The target is a ubiquitin-like domain-containing protein from Bacteroidota.

Target sequence: MADYNETSVINVIIRLMPGGDELDVELPLYSTGKEIIEELLNSDLVPRNDPQGNPYTYKLVSKDSGMEIVPEKSLHSLGVKAGNTLLMMPELVAGA

Starting antibody Fv, numbered sequentially along each chain: VH: EVQLQQSGAELVKPGASVKLSCTASGFKFTIGFIHWVKQRPEQGLEWIGRIEQRFGIAKYDPKFQGKATITADTSSNSAYLQLSSLTSEDTAVYYCSRYEVIIGLRYWGQGTLVTVSA VL: DIQMTQSPSSLSASLGGKVTITCKASQDINKYLAWYQHKPGKGPRLLIHYASTLQPGIPSRFSGSGSGRDYSFSISNLEPEDIATYYCLQSRSGPTFGGGTKLEIK

In silico complex, binder last:
Amino acid sequence: MADYNETSVINVIIRLMPGGDELDVELPLYSTGKEIIEELLNSDLVPRNDPQGNPYTYKLVSKDSGMEIVPEKSLHSLGVKAGNTLLMMPELVAGA
Amino acid sequence: EVQLQQSGAELVKPGASVKLSCTASGFKFTIGFIHWVKQRPEQGLEWIGRIEQRFGIAKYDPKFQGKATITADTSSNSAYLQLSSLTSEDTAVYYCSRYEVIIGLRYWGQGTLVTVSA
Amino acid sequence: DIQMTQSPSSLSASLGGKVTITCKASQDINKYLAWYQHKPGKGPRLLIHYASTLQPGIPSRFSGSGSGRDYSFSISNLEPEDIATYYCLQSRSGPTFGGGTKLEIK
């Protein structure tokens, strides 16, 4: 049987919202949504704060399934496939 | 802050094995990957392989298959590189590094010198 | 696998001058390219990631650019502490280093 090395990472497209820029990235398949968001924030490609200086809260949403990549579950457990697009979206905190 | 503390220099004989350690702090050790890199005197940097610490799953450059074994111990926040059947070609400085998405190999240990001498 | 061709292998320049180092990938790496400074007795130091993004604390006299297969790295206003070997690293698929560039200040 092939080991996890062949399946432990996955290439996906991250679409940065609202600007729409796309990144083709290799992500750890078994990392949680929270872990992935923190790594993307560490890359300095999205703002951590809104124009008023308040921290954004981000979430990931699969364009292909419409489901949130919930903070506590992995890409694997949520059935994300290679080539899927994940929207990285600032959450509306006060707009709920 | 992220830190990777590597074990001390090794002087070993041909044919022996050596196991190098890399102890992490400043991040959740079970998340992501630790990579190992070789730097021979007067040579460049060569990627050896990586481990996904959570599952203990390693991947190697084909040149190091059979030479290198990468493991992790989540209870001690440590990754290990074992080199077997040592020859003079294994004399090098060995680095561990923490991989971060998009950035690559962002955080590095200080390196461990392995000298293989008869 | 992706091969990285780094040029030149060595160069010598004057204090206050500017140098440029290039890396060419054997296939498109979509800006997954980082630049490192390496001095003897120390671990490599990440200077630039994603082709052009400076790491925090790195002086702006270091710069990077490029896309696709072709990438450049420059140091302006050279200082004595810039004596080092510089490497590119692609991380698109199975990380691969360029051959390195030894920089000397004459």
């Amino acid at each position: 049987m092939a080991d996890y090395n062949e399946t432990s990472v996955i290439n996906v497209i991250i679409r940065l919202m609202p600007g729409g820029d796309e990144l083709d990235v290799e992500l750890p398949l078994y990392s949680t949504g929270k872990e992935i968001i923190e790594e993307l924030l560490n890359s300095d490609l999205v703002p951590r704060n809104d124009p008023q200086g308040n921290p954004y809260t981000y979430k990931l949403v699969s364009k292909d399934s419409g489901m949130e990549i919930v903070p506590e579950k992995s890409l694997h457990s949520l059935g994300v496939k290679a080539g899927n697009t994940l929207l990285m979206m600032p959450e509306l905190v006060a707009g709920a | 802050e992220v830190q990777l503390q590597q074990s001390g220099a090794e002087l070993v004989k041909p044919g022996a094995s050596v196991k190098l350690s890399c102890t992490a702090s400043g991040f959740k050790f079970t998340i992501g990957f630790i990579h190992w890199v070789k730097q021979r005197p007067e040579q460049g940097l060569e990627w050896i392989g990586r481990i996904e610490q959570r599952f203990g799953i390693a991947k190697y450059d084909p040149k190091f298959q059979g030479k290198a074994t990468i493991t992790a111990d989540t209870s001690s926040n440590s990754a290990y590189l074992q080199l077997s059947s040592l020859t003079s070609e294994d004399t090098a400085v060995y680095y561990c590094s923490r991989y971060e998405v998009i950035i690559g190999l962002r955080y590095w240990g200080q390196g461990t010198l392995v000298t293989v001498s008869a | 696998d992706i091969q990285m061709t780094q040029s030149p292998s060595s160069l010598s320049a004057s204090l206050g001058g500017k140098v440029t180092i290039t890396c060419k990938a054997s296939q498109d790496i979509n800006k997954y390219l980082a630049w490192y400074q390496h001095k003897p007795g120390k671990g490599p130091r990440l200077l630039i990631h994603y082709a052009s993004t400076l790491q925090p604390g790195i002086p702006s006299r270091f710069s990077g650019s490029g896309s696709g297969r072709d990438y450049s790295f420059s140091i302006s206003n050279l200082e004595p502490e810039d004596i080092a070997t510089y490497y590119c690293l692609q991380s698109r698929s199975g990380p691969t280093f360029g051959g390195g560039t030894k920089l000397e200040i004459k």

All structures and binding effects here are computed predictions, not experimental measurements.

Problem: Heavy-chain Phe55, in CDR-H2, rests against the target's Tyr4 and Tyr30. What happens when F55D trades its ring for a small acid?

Solution: Predicted affinity is lower. The variant cannot be placed reliably on the target, so lost aromatic packing is only a possible cause. The starting design remains the parent, the best design so far and the base for the next trial.

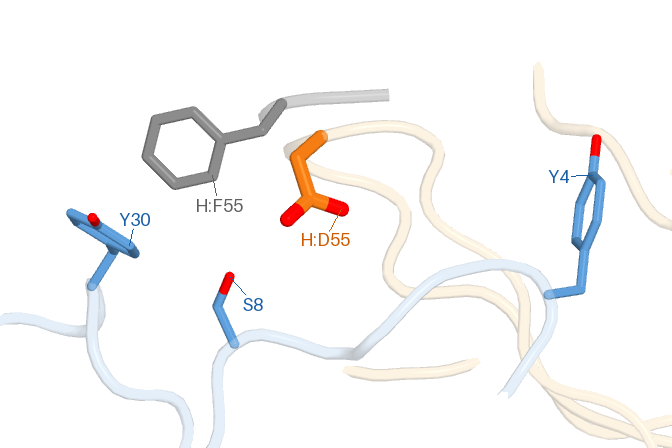
Heavy-chain F55D, with the old side chain gray, the new one orange, and target Tyr4, Ser8 and Tyr30 blue. These views use one predicted model apiece and draw its polar contacts as dashes; the text counts only contacts that most of the models share.

Problem: In CDR-H1, heavy-chain Ile31 lies against the target's Glu35. What does I31K do by putting a positive charge there?

Solution: Predicted binding is about the same, and the parent stays. The lysine touches Glu35 but forms no salt bridge, which may be why the charge adds nothing.

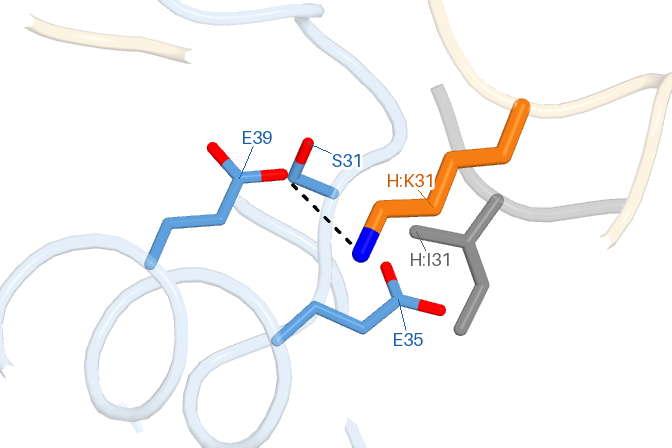
Heavy-chain I31K with target Ser31, Glu35 and Glu39.

Problem: Heavy-chain Val101, in CDR-H3, contacts the target's Leu27 and Glu39. Does the extra carbon of V101L matter?

Solution: The edit is predicted to boost binding, and this variant becomes the parent. Leucine keeps both contacts and adds target Val25 and Leu40, though heavy-chain Ile57 loses touch with target Tyr4. A larger nonpolar side chain probably fills the space between the target's strand and helix better.

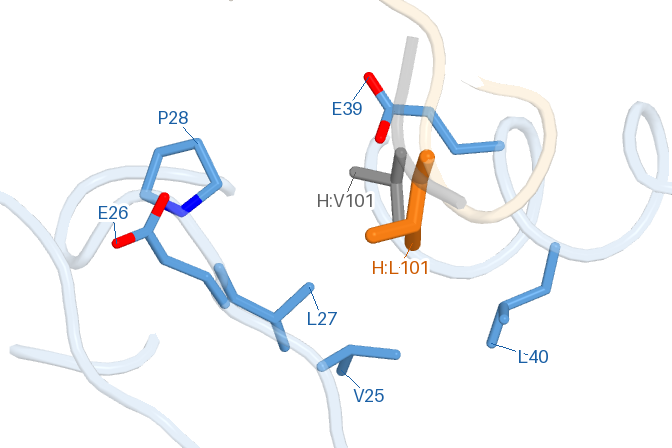
Heavy-chain V101L among target Val25, Leu27, Glu39 and Leu40.

Problem: Heavy-chain Glu52, in CDR-H2, hydrogen-bonds to the target's Ser8. How does E52F, which substitutes an aromatic ring, fare?

Solution: The variant is a far poorer predicted binder and is dropped. Its modelled position is uncertain, but a phenylalanine side chain cannot make that hydrogen bond, a plausible part of the cost.

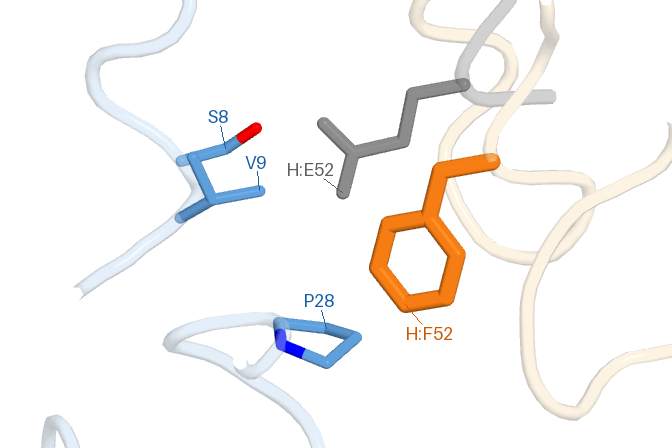
Heavy-chain E52F with target Ser8, Val9 and Pro28.

Problem: In the current parent, heavy-chain Phe55 sits against target Ser8 and Tyr30. What does F55D do in this setting?

Solution: Predicted affinity hardly moves, and the edit is not kept. Aspartate only grazes Ser8, and the contacts do not explain why losing the ring is tolerated here.

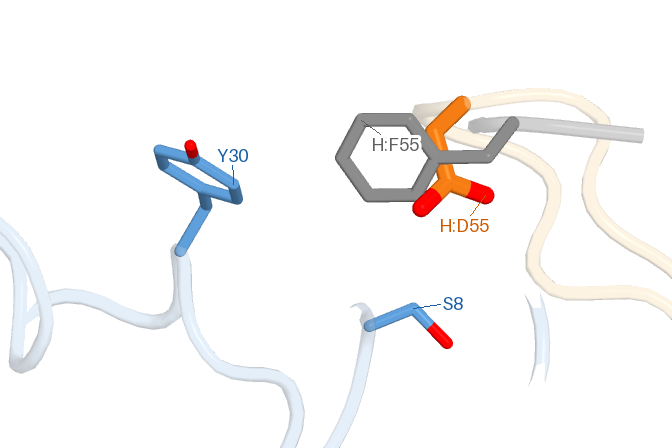
Heavy-chain F55D beside target Ser8 and Tyr30.

Problem: Heavy-chain Leu101 touches target Val25, Leu27 and Leu40, along with the acidic Glu39. How does this mixed surface take to the positive charge of L101K?

Solution: The edit is expected to hurt badly, so leucine stays. No dependable binding arrangement emerges. Burying a charge among nonpolar side chains may cost more than pairing with Glu39 could repay.

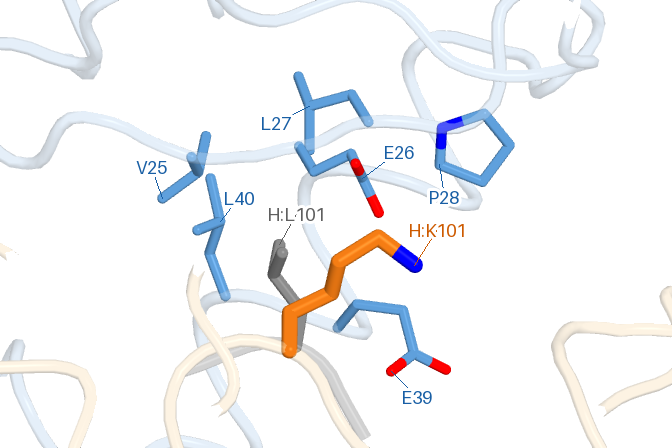
Heavy-chain L101K among target Val25, Leu27, Glu39 and Leu40.

Problem: What if L101H puts a polar ring where heavy-chain Leu101 meets those same four target residues?

Solution: This is predicted to diminish binding, and the parent is unchanged. Histidine contacts target Leu27, Pro28 and Glu39, hydrogen-bonds to the Glu26 backbone and makes a backbone hydrogen bond with Glu39. Heavy-chain Ile102 also picks up target Leu40. The new bonds apparently do not offset placing a polar group on a greasy patch.

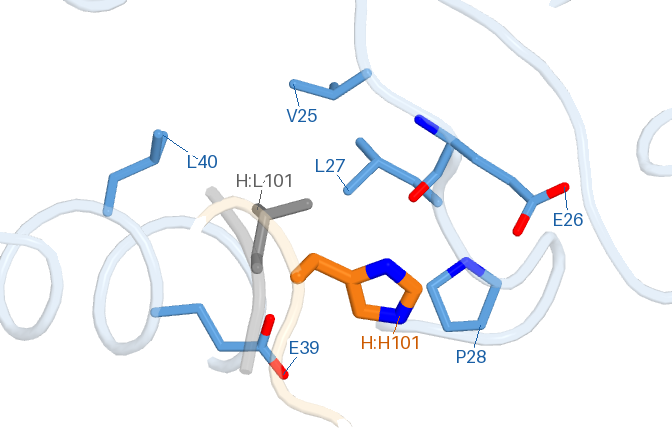
Heavy-chain L101H with target Glu26, Leu27, Pro28 and Glu39.

Problem: Heavy-chain L101I keeps the size of the leucine that spans target Val25, Leu27, Glu39 and Leu40, but moves its branch. Does shape count?

Solution: Predicted affinity is similar, and leucine is retained. Isoleucine meets target Leu27, Pro28 and Glu39, with a backbone hydrogen bond to Glu39. Heavy-chain Ile57 regains target Tyr4, and heavy-chain Arg98 forms a salt bridge with target Glu39. Size and nonpolar character seem to matter more than the exact contacts.

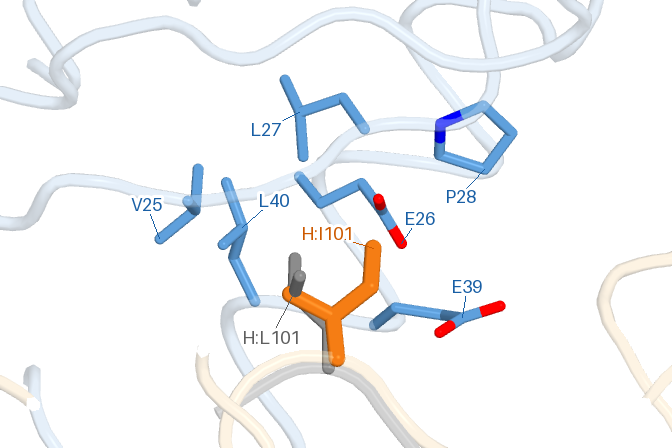
Heavy-chain L101I with target Val25, Leu27, Pro28, Glu39 and Leu40.

Problem: Heavy-chain Ile31 still leans on target Glu35. What does I31K do in the parent that carries V101L?

Solution: The variant is a better predicted binder and takes over as parent. Lysine keeps the Glu35 contact and forms a salt bridge with target Glu39. That pairing with the acidic helix, absent in the earlier I31K trial, may explain the difference.

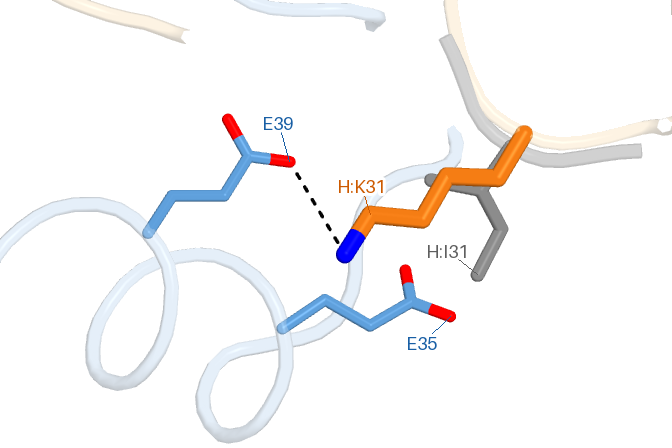
Heavy-chain I31K beside target Glu35 and Glu39.

Problem: With I31K in place, heavy-chain Glu52 keeps its hydrogen bond to target Ser8. What is the effect of E52F now?

Solution: Predicted affinity is much lower, so glutamate stays. The modelled complex is too uncertain to read contacts from, leaving the lost bond and the ring's bulk as suspects.

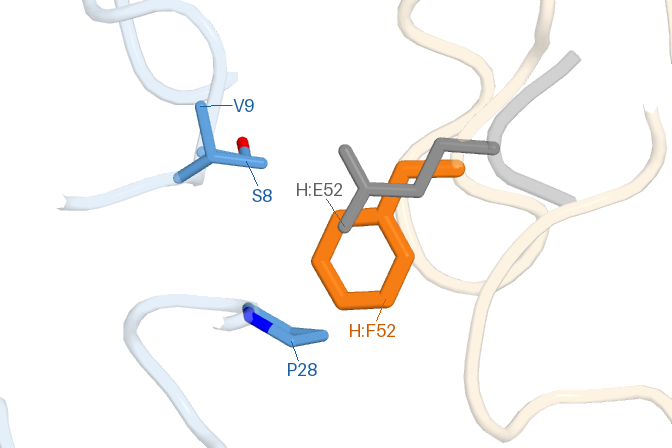
Heavy-chain E52F near target Ser8, Val9 and Pro28.

Problem: Heavy-chain Phe55 continues to cover target Ser8 and Tyr30. How does this parent respond to F55D?

Solution: The edit is expected to hurt and is left out. Aspartate hydrogen-bonds to Ser8 but gives up Tyr30, while heavy-chain Lys31 and Arg54 gain salt bridges to target Glu38 and Glu35, respectively. The ring's packing may be worth more than these polar gains, though the one neutral F55D trial suggests that its value depends on context.

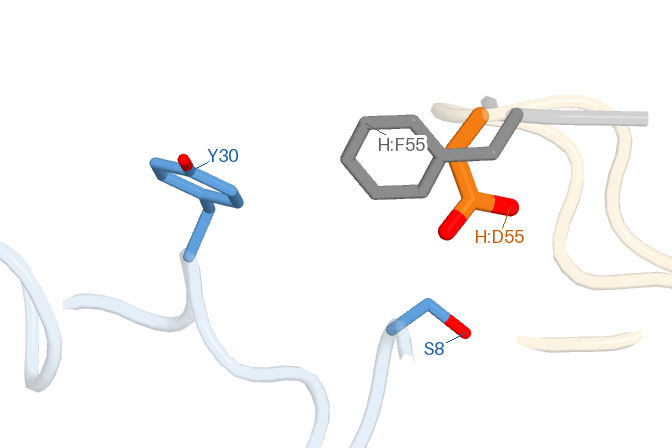
Heavy-chain F55D with target Ser8 and Tyr30.

Problem: Light-chain Tyr32, in CDR-L1, lies against target Asp24 and hydrogen-bonds to its backbone. What comes of the smaller ring in Y32H?

Solution: Predicted affinity is higher, and the edit joins the parent. Histidine preserves both interactions and adds target Leu23. Light-chain Asn30 gains hydrogen bonds to target Asp24 and the Glu22 backbone, and heavy-chain Ile102 reaches target Val25. The smaller ring may let the loops settle closer to this strand.

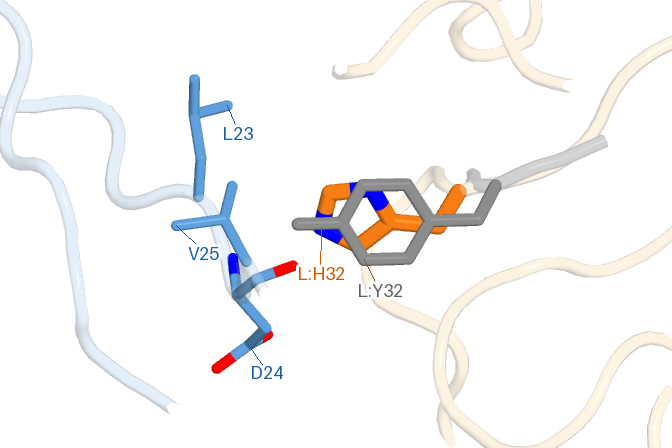
Light-chain Y32H along target Leu23, Asp24 and Val25.

Problem: Heavy-chain Glu52 bonds to target Ser8 in this new parent too. How does E52F play out alongside the light-chain edit?

Solution: It is predicted to diminish binding sharply and is discarded. The ring settles against target Ser8, Val9 and Pro28, but this packing seems a poor substitute for glutamate's charge and hydrogen bond.

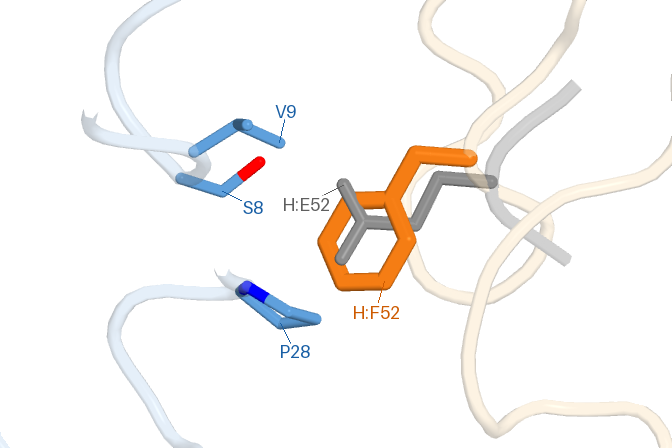
Heavy-chain E52F beside target Ser8, Val9 and Pro28.

Problem: Light-chain Thr53, in CDR-L2, just brushes target Ser43, Asp44 and Leu45. What does a greasier side chain, from T53I, do?

Solution: Little change in binding is expected, and threonine stays. Isoleucine makes firmer contact with Asp44 and Leu45, but perhaps too near the rim of the interface to count.

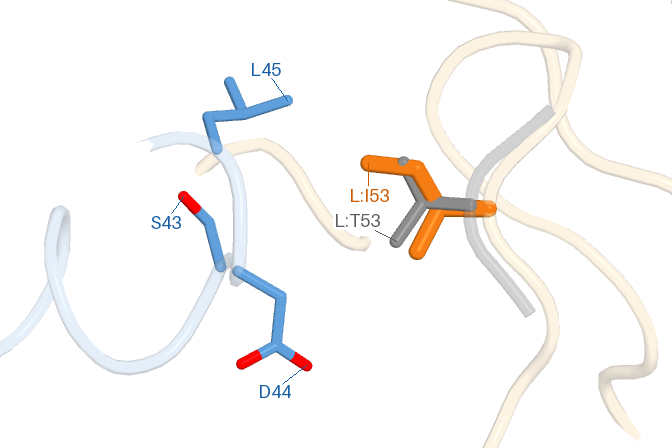
Light-chain T53I with target Ser43, Asp44 and Leu45.

Problem: Light-chain His32 touches target Leu23 and Asp24 and bonds to the Asp24 backbone. What if H32T shrinks it further?

Solution: The result is a poorer predicted binder, so histidine is kept. Threonine makes no consistent contact with the target and is probably too short to reach the backbone that both rings could bond to.

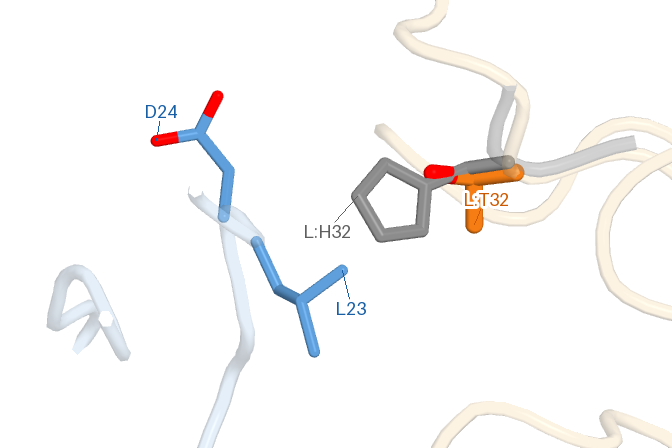
Light-chain H32T beside target Leu23 and Asp24.

Problem: Light-chain Tyr50, in CDR-L2, rests on target Leu23 and Leu45. How does Y50K, adding a positive charge against this acidic target, turn out?

Solution: Predicted affinity is far lower, and tyrosine stays. Lysine touches both leucines, but the CDR-H3 contacts shift. Heavy-chain Leu101 loses target Val25 and Leu40, while heavy-chain Ile102 trades target Leu23 for Glu39 and Leu40. The ring likely suits the nonpolar leucines better and helps position the neighbouring loop.

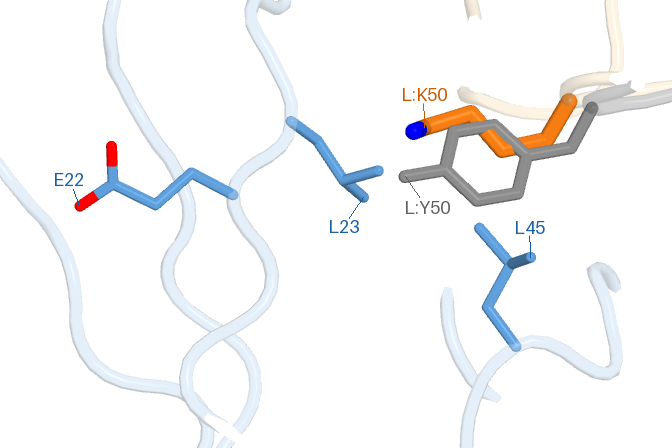
Light-chain Y50K with target Glu22, Leu23 and Leu45.

Problem: Heavy-chain Ile57, in CDR-H2, makes only glancing contact with target Ser8. Does trimming a carbon with I57V register?

Solution: Predicted binding is essentially unchanged, and the parent stands. Valine skims Ser8 just as lightly, suggesting that this position carries little load.

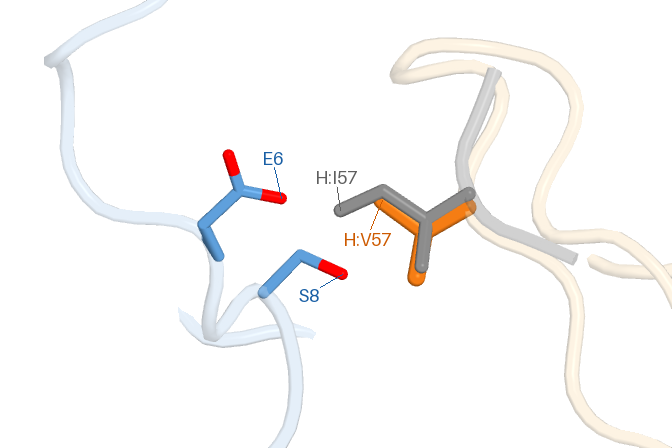
Heavy-chain I57V near target Glu6 and Ser8.

Problem: Heavy-chain E52H replaces the glutamate bonded to target Ser8 with a ring that can itself form hydrogen bonds. What follows?

Solution: The edit is expected to hurt greatly and is not adopted. Histidine lies against target Pro28 and makes no bond to Ser8. As with phenylalanine, a rigid ring seems unable to stand in for the flexible acid.

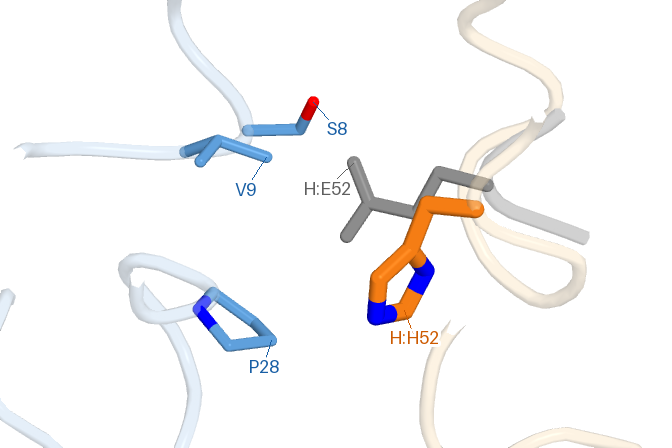
Heavy-chain E52H with target Ser8, Val9 and Pro28.

The best design overall carries heavy-chain I31K+V101L and light-chain Y32H, and it is a far better predicted binder than the starting antibody.

Final sequence: VH: EVQLQQSGAELVKPGASVKLSCTASGFKFTKGFIHWVKQRPEQGLEWIGRIEQRFGIAKYDPKFQGKATITADTSSNSAYLQLSSLTSEDTAVYYCSRYELIIGLRYWGQGTLVTVSA VL: DIQMTQSPSSLSASLGGKVTITCKASQDINKHLAWYQHKPGKGPRLLIHYASTLQPGIPSRFSGSGSGRDYSFSISNLEPEDIATYYCLQSRSGPTFGGGTKLEIK

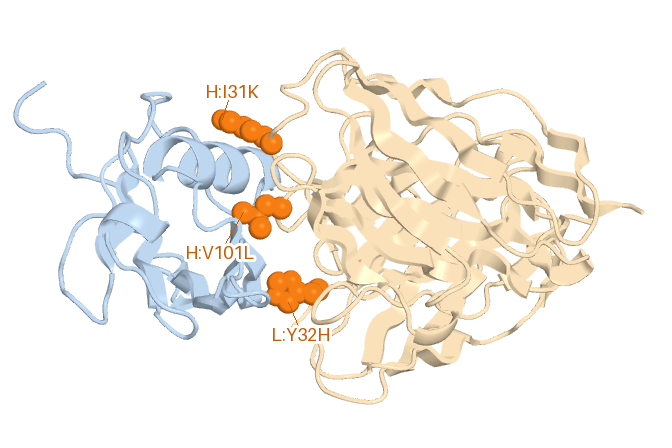
The final complex, with the target pale blue, the binder pale orange, and heavy-chain I31K+V101L and light-chain Y32H as orange spheres.

The predictions favor a nonpolar core over the target's Leu23, Val25, Leu27, Leu40 and Leu45. It is built from leucine or isoleucine at heavy-chain 101, together with heavy-chain Ile102 and the ring of light-chain Tyr50.

Around that core, they favor well-placed polar partners: glutamate at heavy-chain 52 for target Ser8, histidine at light-chain 32 for the target's Asp24 backbone and, once heavy-chain Leu101 is present, lysine at heavy-chain 31. That lysine's modelled salt bridge shifts from target Glu39 to Glu35 in the final design. Phenylalanine is the safer choice at heavy-chain 55, against target Tyr30. Heavy-chain Arg50 and light-chain Arg92 pair with target Glu26 and Asp24, respectively, though no trial tests them.

The edits at light-chain 53 and heavy-chain 57 make little predicted difference. The predictions argue against rings at heavy-chain 52, a short side chain at light-chain 32, histidine or lysine at heavy-chain 101, and lysine at light-chain 50. Acidic as this target is, added positive charge is expected to help beside the acids of its helix and to hurt on its nonpolar patch.